The target was a putative Se/S carrier protein-like domain-containing protein from Bacteroidota, or one domain of it: MEQFNTIVLFGQLADLMEAETICLEKGYRYQIEPVPTWLTAGCGMCLALQNVECPGLEVELRKHAMQYRIESRR

The starting binder was an antibody Fv: VH: QVQLKQSGPGLVQPSQSLSITCTVSGFSLSKYGIHWVRQSPGKGLEWLGVIFLSGIPYYNTPFTSRLSINKDNSKSQVFFKMNSLQSNDTAIYYCARMATLSSGGYDYWGQGTLVTVSA VL: DILLTQSPVILSVSPGERVSFSCRASQSVSNNLHWYQQRTNGSPRLLIKYASNLESGIPSRFSGSGSGTDFTLSINSVESEDIADYYCQQNMNDPPTFGAGTKLELK

Predicted structure:
């Protein structure tokens, strides 16, 4: 069973949608999920992806000066 | 030529459901999210929700219990359904595209669907 | 929700005049503020993105400025085709929100 253990949180819906676009362009597998109940973020949805792809996503997010936070799935 | 064309009924009885189909051309629903916005005399322009590239919807909080947005990428169609309509839901309903790579507002809009909820 | 307050409610002008539209946000939206034109019976039309960036196909007489909480849309010489309602909109925080609009009328 494949799990998306990296949770990426955003303050803005627009930034989450940009991150989704990056994942599609890079071929990263991902899911859009509600922010877990024990976390808070400015956007009520978050991006879940595999741990191995997170560093590549972070490079792209930093190029766009996007604000984000990385969490692990419990 | 980017286009968003809307269809659906204009007159709805109270407590009934509204269904609108937004058919897009000139771009792929796998690359662009579709947002829904309505315009009413009482509340002006009001964001209702979005469907993500993955097909997951996200709704404005007041509408979460009665709004359903789905899509079929192969048909280039987005389906908007809202239940339990009342007179204050009378509005023009729009689908609109946001450019995901630039996030620069809604660059293309459907023609709008006037929905009148009879008394 | 971020409230966008537009002023004035109505602007009455003659062709050739310069006009400005104000939009004030209840909290900072940085530059994530966009302007739309809506003519009678038309859909909104994106004019300005990110406070100051003119959308392709929009005449150069339109301009935008501001950041944070105070934003201005300007038309440096109004033409009769510019008679419309004008709206500001923010994408900084969920949900996206719109101002109530300013109506541009012909004297």
């Amino acid at each position: 069973m494949e799990q998306f253990n990296t949770i990426v949180l955003f303050g803005q819906l627009a930034d989450l949608m940009e991150a989704e676009t990056i994942c599609l362009e890079k071929g990263y597998r991902y899911q859009i999920e509600p922010v877990p109940t024990w976390l808070t973020a400015g956007c009520g949805m978050c991006l879940a992806l595999q741990n191995v792809e997170c560093p590549g996503l972070e490079v792209e997010l930093r190029k766009h000066a996007m604000q984000y936070r990385i969490e692990s799935r419990r | 030529q980017v286009q968003l064309k809307q269809s659906g009924p204009g007159l709805v009885q109270p407590s009934q459901s509204l269904s609108i189909t937004c058919t897009v051309s000139g771009f792929s629903l796998s690359k662009y999210g579709i947002h829904w916005v309505r315009q009413s005399p009482g509340k002006g322009l009001e964001w209702l929700g979005v469907i993500f590239l993955s097909g997951i919807p996200y709704y404005n909080t007041p509408f979460t219990s009665r709004l359903s947005i789905n899509k079929d990428n192969s048909k280039s169609q987005v389906f908007f359904k809202m239940n339990s309509l009342q007179s204050n839901d009378t509005a023009i309903y729009y689908c609109a595209r946001m450019a995901t790579l630039s996030s620069g507002g809604y660059d293309y809009w459907g023609q709008g669907t006037l929905v009148t909820v009879s008394a | 929700d971020i409230l966008l307050t537009q002023s004035p409610v109505i602007l009455s002008v003659s062709p050739g005049e310069r006009v400005s539209f104000s939009c004030r946000a209840s909290q900072s939206v940085s530059n994530n503020l966009h302007w739309y034109q809506q003519r009678t019976n038309g859909s909104p039309r994106l004019l300005i993105k990110y406070a100051s960036n003119l959308e392709s196909g929009i005449p150069s007489r339109f301009s935008g400025s501001g950041s944070g909480t105070d934003f201005t849309l300007s038309i440096n010489s109004v033409e009769s085709e510019d008679i419309a309602d004008y709206y500001c909109q923010q994408n900084m925080n969920d949900p996206p929100t719109f101002g109530a609009g300013t109506k541009l009328e012909l004297k």

The site centered on a helical stretch of the target, where hydrophobic Leu13, Leu16 and Met17 lay among acidic Asp15, Glu18, Glu20 and Glu25. Beside it were strand residues Ile32 and Met45 and a loop containing Cys43 and Gly44. Binder residues are marked VH or VL throughout, and numbering is sequential along each chain. Every structure and outcome here came from computer prediction, and none from a laboratory measurement.

## Variant 1: VL D94I

The first change, VL D94I in CDR-L3, was strongly disfavored by the calculation. The aspartate had rested against target Cys43, whereas with isoleucine the binder could not be placed reliably. That loop may prefer a small polar neighbor, though there were no trustworthy new contacts to show it. The starting design remained the incumbent, the best so far.

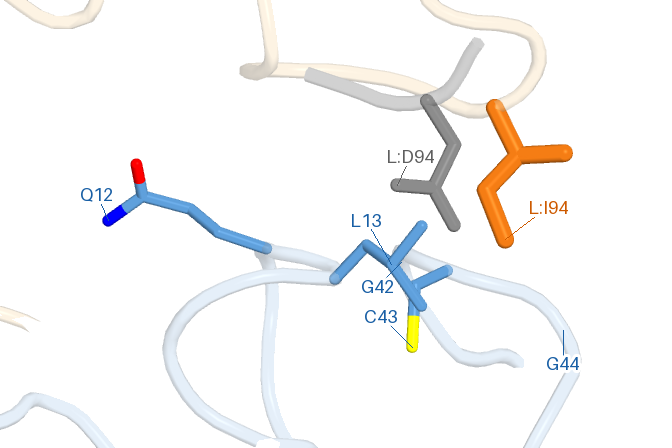
VL D94I is shown near target Leu13, Cys43 and Gly44, with the old side chain gray, the new one orange and target residues blue. Here and below, any dashes link polar atoms that lie close in one sampled model; the text follows the consensus of the predictions, so the two can differ.

## Variant 2: VH L53I

VH L53I, in CDR-H2, outperformed the starting design in silico and became the incumbent. Both residues lay against target Glu20 and Leu24 and hydrogen-bonded to Glu20 through their backbone. Elsewhere, the backbone of VH Leu101 lost a hydrogen bond to target Glu18, so the contacts did not explain the gain.

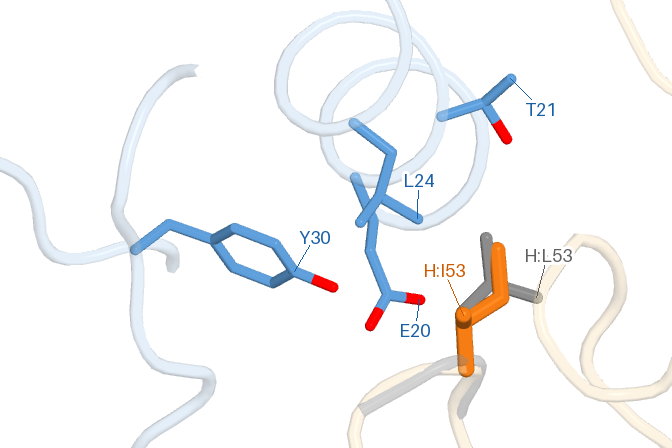
VH L53I is shown with target Glu20, Thr21, Leu24 and Tyr30.

## Variant 3: VH F52L

Next door, VH F52L was predicted to be very harmful. The phenylalanine had nestled among target Leu13, Leu16, Met17, Glu20, Ile32 and Met45, spanning helix and strands. With leucine, no dependable arrangement emerged. Hydrophobicity alone was apparently insufficient, and the pocket probably needed the size and flat shape of the ring.

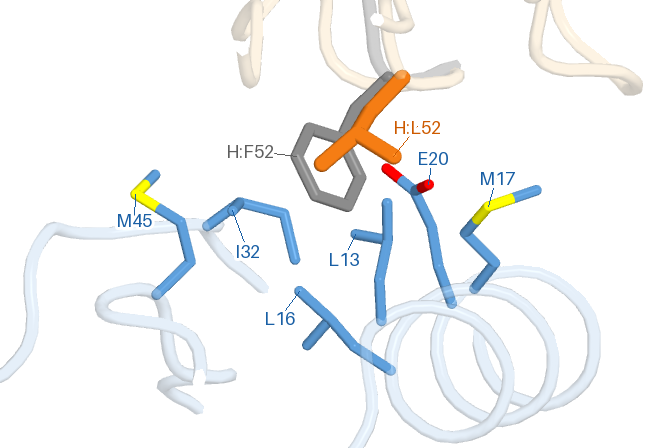
VH F52L is shown among target Leu13, Leu16, Met17, Glu20, Ile32 and Met45.

## Variant 4: VH Y58L

VH Y58L, also in CDR-H2, underperformed the incumbent in silico. Tyrosine had covered target Leu13, Gly44 and Met45 and hydrogen-bonded to the Gly44 backbone. Leucine touched Leu13, Cys43 and Met45 but could not supply that bond. VL Asp94 also lost a hydrogen bond to Gly44, and VH Phe52 lost contact with Met45. The weaker polar attachment to the loop was a plausible cause.

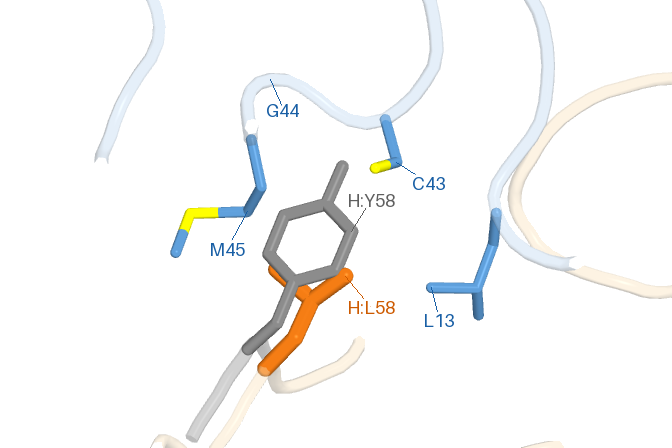
VH Y58L is shown beside target Leu13, Cys43, Gly44 and Met45.

## Variant 5: VH L101R

In CDR-H3, VH L101R was predicted to be beneficial and was carried forward. Like leucine, arginine only grazed target Glu18 and His64, while VH Phe52 slipped away from target Met45. A positive charge may have suited the acidic helix, but no new contact accounted for the improvement.

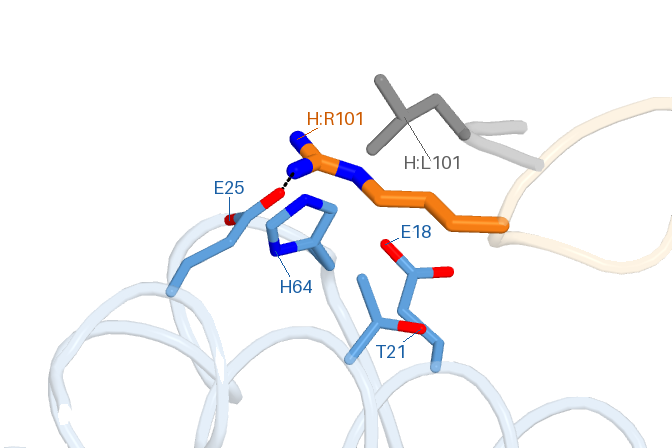
VH L101R is shown near target Glu18, Thr21, Glu25 and His64, with the old binder laid onto the new pose.

## Variant 6: VH P57Y

The calculation heavily disfavored VH P57Y in CDR-H2. Proline and tyrosine each made only glancing contact with target Met45, leaving the loss unexplained by contacts. Because proline restricts the backbone, it may have helped position its neighbors, VH Ile56 and VH Tyr58.

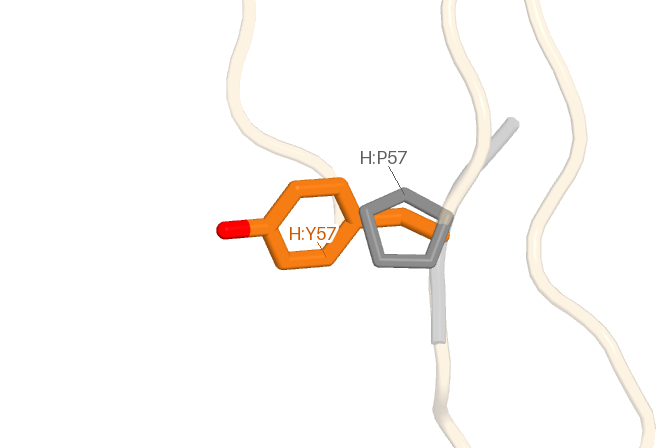
VH P57Y is shown with no target residue close enough to be drawn.

## Variant 7: VH I56T

VH I56T was predicted to be neutral, and the incumbent kept its isoleucine. Threonine preserved the contact with target Ile32 and added a hydrogen bond to its backbone, while VH Tyr58 stopped pressing on target Gly44. A polar group must give up water to form such a bond, which may be why the exchange brought no net benefit.

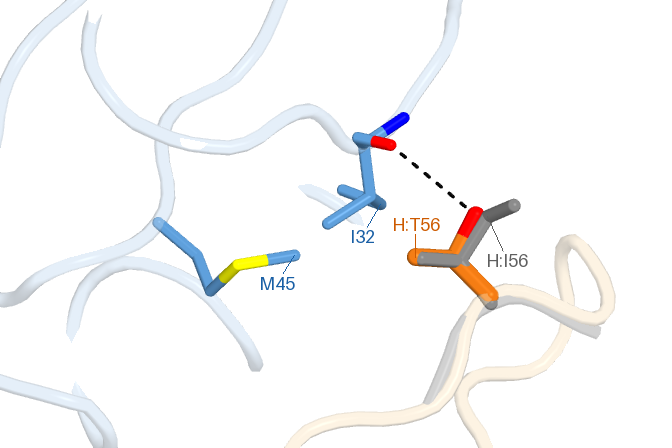
VH I56T is shown with target Ile32 and Met45.

## Variant 8: VH F52P

VH F52P was predicted to destabilize the complex severely. In the incumbent, the ring had touched target Leu13, Leu16, Met17, Glu20 and Ile32. The variant docked differently, with proline against target Lys63. Removing the ring, and perhaps distorting CDR-H2, seemed to cost the binder its anchor.

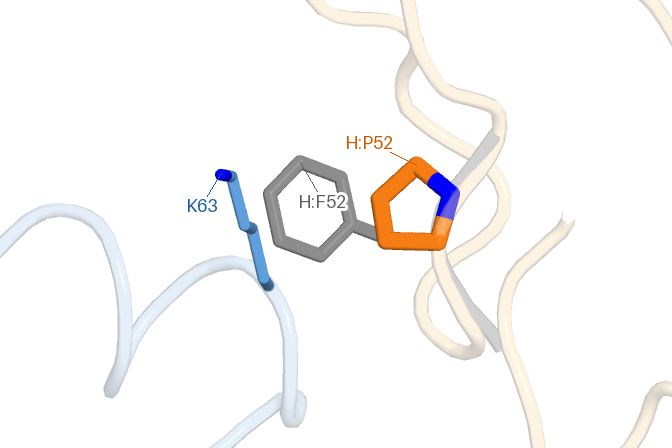
VH F52P is shown with target Lys63, with the old binder laid onto the new pose.

## Variant 9: VH G104K

VH G104K, in CDR-H3, was favored by the calculation and joined the incumbent. Glycine had made no consistent contact, whereas lysine lay along target Ala14 and Glu18 and formed salt bridges with Asp15 and Glu18. Elsewhere, VH Val50 reached target Leu13 and VH Arg101 hydrogen-bonded to target His64, although VL Met92 left target Gln12. The likeliest explanation was that an unused position now supplied a charge complementary to the helix.

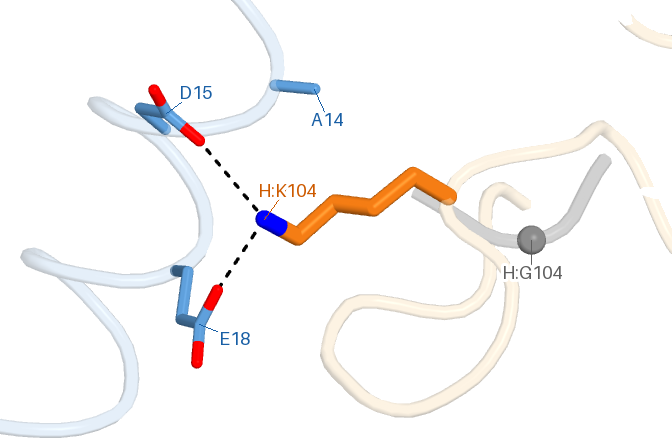
VH G104K is shown with target Ala14, Asp15 and Glu18.

## Variant 10: VH F52K

VH F52K underperformed by a wide margin in silico. Phenylalanine had filled the pocket between the target helix and Ile32 and Met45, and the lysine variant had no reliable placement. Although target Glu20 bordered this pocket, its lining was mostly hydrophobic, so burying a charge probably compounded the loss of the ring.

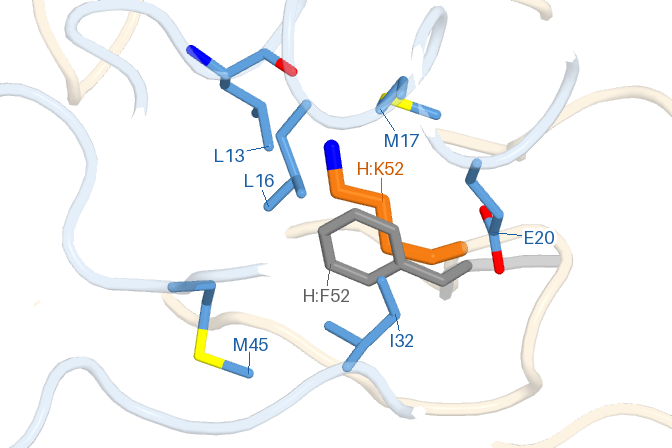
VH F52K is laid onto the earlier design's pose, among target Leu13, Leu16, Met17, Glu20, Ile32 and Met45.

## Variant 11: VH I53H

VH I53H was predicted to be highly deleterious. Histidine still met target Glu20 and Leu24, and it formed hydrogen bonds to Glu20 and Tyr30, but the bond from the binder's backbone to Glu20 disappeared. The ring may have shifted the loop in a way that new side-chain bonds could not repay.

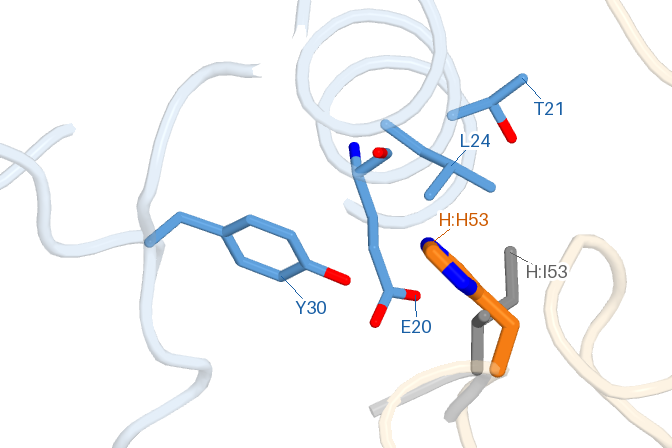
VH I53H is shown beside target Glu20, Thr21, Leu24 and Tyr30.

## Variant 12: VH S54R

VH S54R was predicted to be harmless but offered no advantage, so serine stayed. Arginine retained the backbone hydrogen bond to target Glu20 and the contact with Tyr30. It traded serine's side-chain bond to Glu20 for one to the Tyr30 backbone, apparently an even exchange. Its positive charge produced no salt bridge.

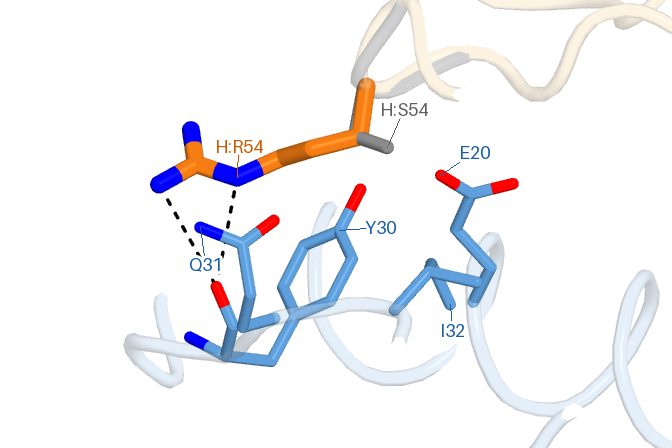
VH S54R is shown with target Glu20, Tyr30, Gln31 and Ile32.

## Variant 13: VH G33M

In CDR-H1, VH G33M was disfavored by the calculation. Glycine had scarcely reached target Met17, and methionine settled against it, as did VH Met98. VL Met92 and VL Asp94 gained contacts with target Gln12 and Leu13, respectively. However, VH Val50 and VH Phe52 lost Leu13, and VH Tyr58 lost its hydrogen bond to target Gly44. The added bulk seemed to displace more valuable interactions than it created.

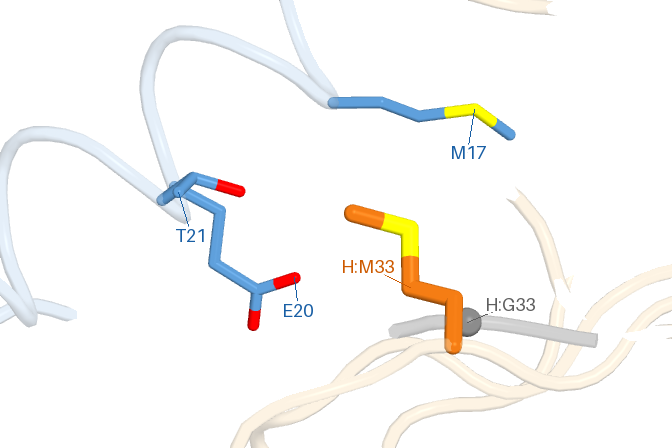
VH G33M is shown near target Met17, Glu20 and Thr21.

## Variant 14: VH I56W

VH I56W was predicted to destabilize the complex greatly. Tryptophan kept isoleucine's contact with target Ile32 and extended to Pro34 and Met45, so the contacts alone gave no reason for the drop. Since threonine had been tolerated here, a limit on size was a reasonable inference.

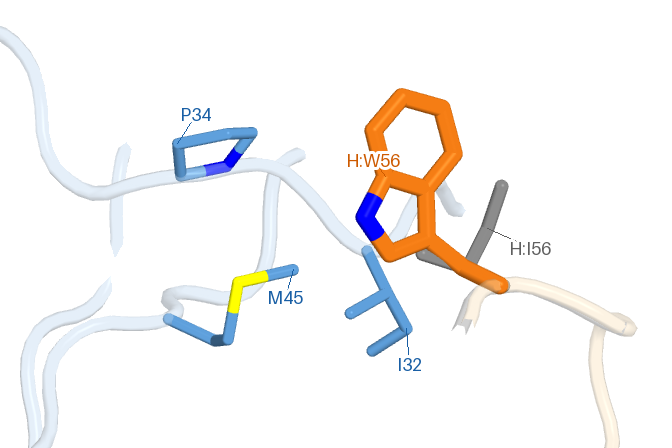
VH I56W is shown with target Ile32, Pro34 and Met45.

## Variant 15: VH Y58I

VH Y58I badly underperformed the incumbent in silico. Isoleucine touched only target Met45, giving up tyrosine's contacts with Leu13 and Gly44 and its hydrogen bond. VL Asp94 moved from target Cys43 to Gln12 and Leu13, and VL Asn32 lost its hydrogen bond to Gln12. Together with the leucine variant, this suggested a need for tyrosine's reach, its hydroxyl, or both.

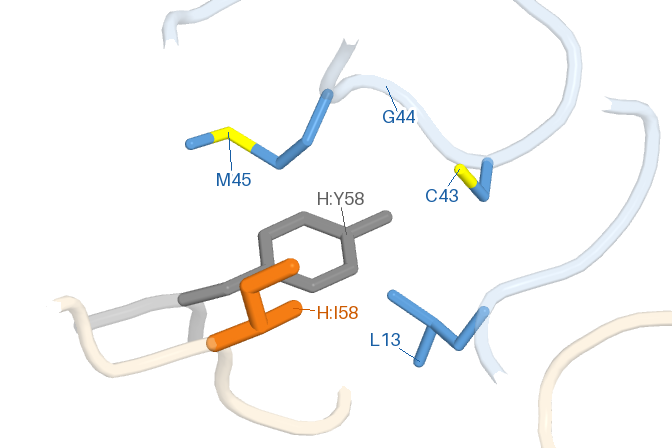
VH Y58I is shown beside target Leu13, Cys43, Gly44 and Met45.

## Variant 16: VH T100V

VH T100V, in CDR-H3, was predicted to be helpful and was kept. Threonine had merely brushed target Thr21, while valine sat against Met17 and Glu18. Neighboring VH Arg101 shifted its packing from target His64 to Thr21. Replacing a hydroxyl with a methyl group probably gave a better match to the nonpolar parts of the helix with little added bulk.

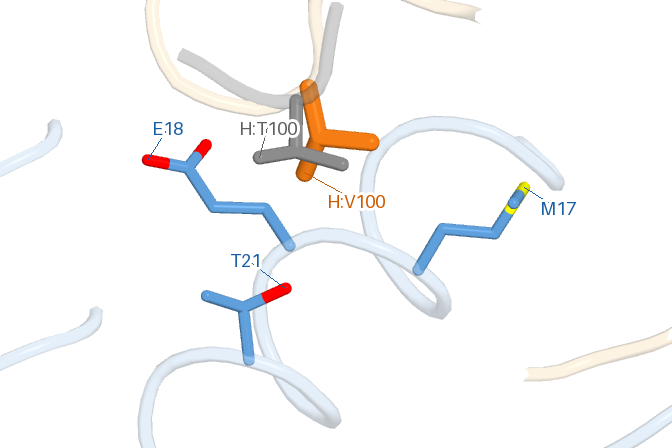
VH T100V is shown with target Met17, Glu18 and Thr21.

## The resulting design

The best design combined VH L53I, L101R, G104K and T100V: VH: QVQLKQSGPGLVQPSQSLSITCTVSGFSLSKYGIHWVRQSPGKGLEWLGVIFISGIPYYNTPFTSRLSINKDNSKSQVFFKMNSLQSNDTAIYYCARMAVRSSKGYDYWGQGTLVTVSA VL: DILLTQSPVILSVSPGERVSFSCRASQSVSNNLHWYQQRTNGSPRLLIKYASNLESGIPSRFSGSGSGTDFTLSINSVESEDIADYYCQQNMNDPPTFGAGTKLELK

It far outperformed the starting design in silico, and its interface was predicted with confidence. In this model, VH Arg101 formed salt bridges with target Glu18 and Glu25 and a hydrogen bond with His64. VL Asp94 hydrogen-bonded to the target backbone at Leu13 and Gly44.

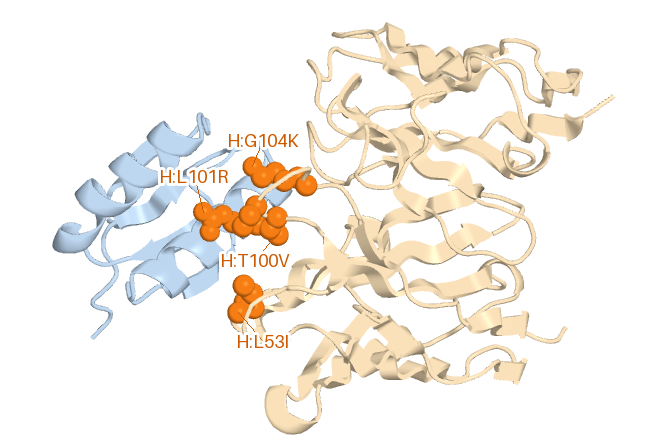
The whole final complex is shown with the target pale blue, the binder pale orange and the side chains that differ from the start as orange spheres.

## What the target wanted

The predictions favored an aromatic core in CDR-H2, with VH Phe52 in the hydrophobic pocket and VH Tyr58 reaching the backbone of target Gly44. Around it, they preferred isoleucine at VH 53 with its backbone bond to target Glu20, a compact side chain at VH 56, proline at VH 57 and aspartate at VL 94. VH 54 accepted either serine or arginine. In CDR-H3, they favored long, positively charged side chains at VH 101 and 104, facing the acidic helix, and a small hydrophobic one at VH 100.

They disfavored the nonaromatic replacements tried at VH 52 and 58, histidine at VH 53, tyrosine at VH 57, isoleucine at VL 94, and added bulk at VH 33 or 56. Extra contacts did not guarantee a predicted gain. The favored design preserved the aromatic core and complemented the target's charge beside it.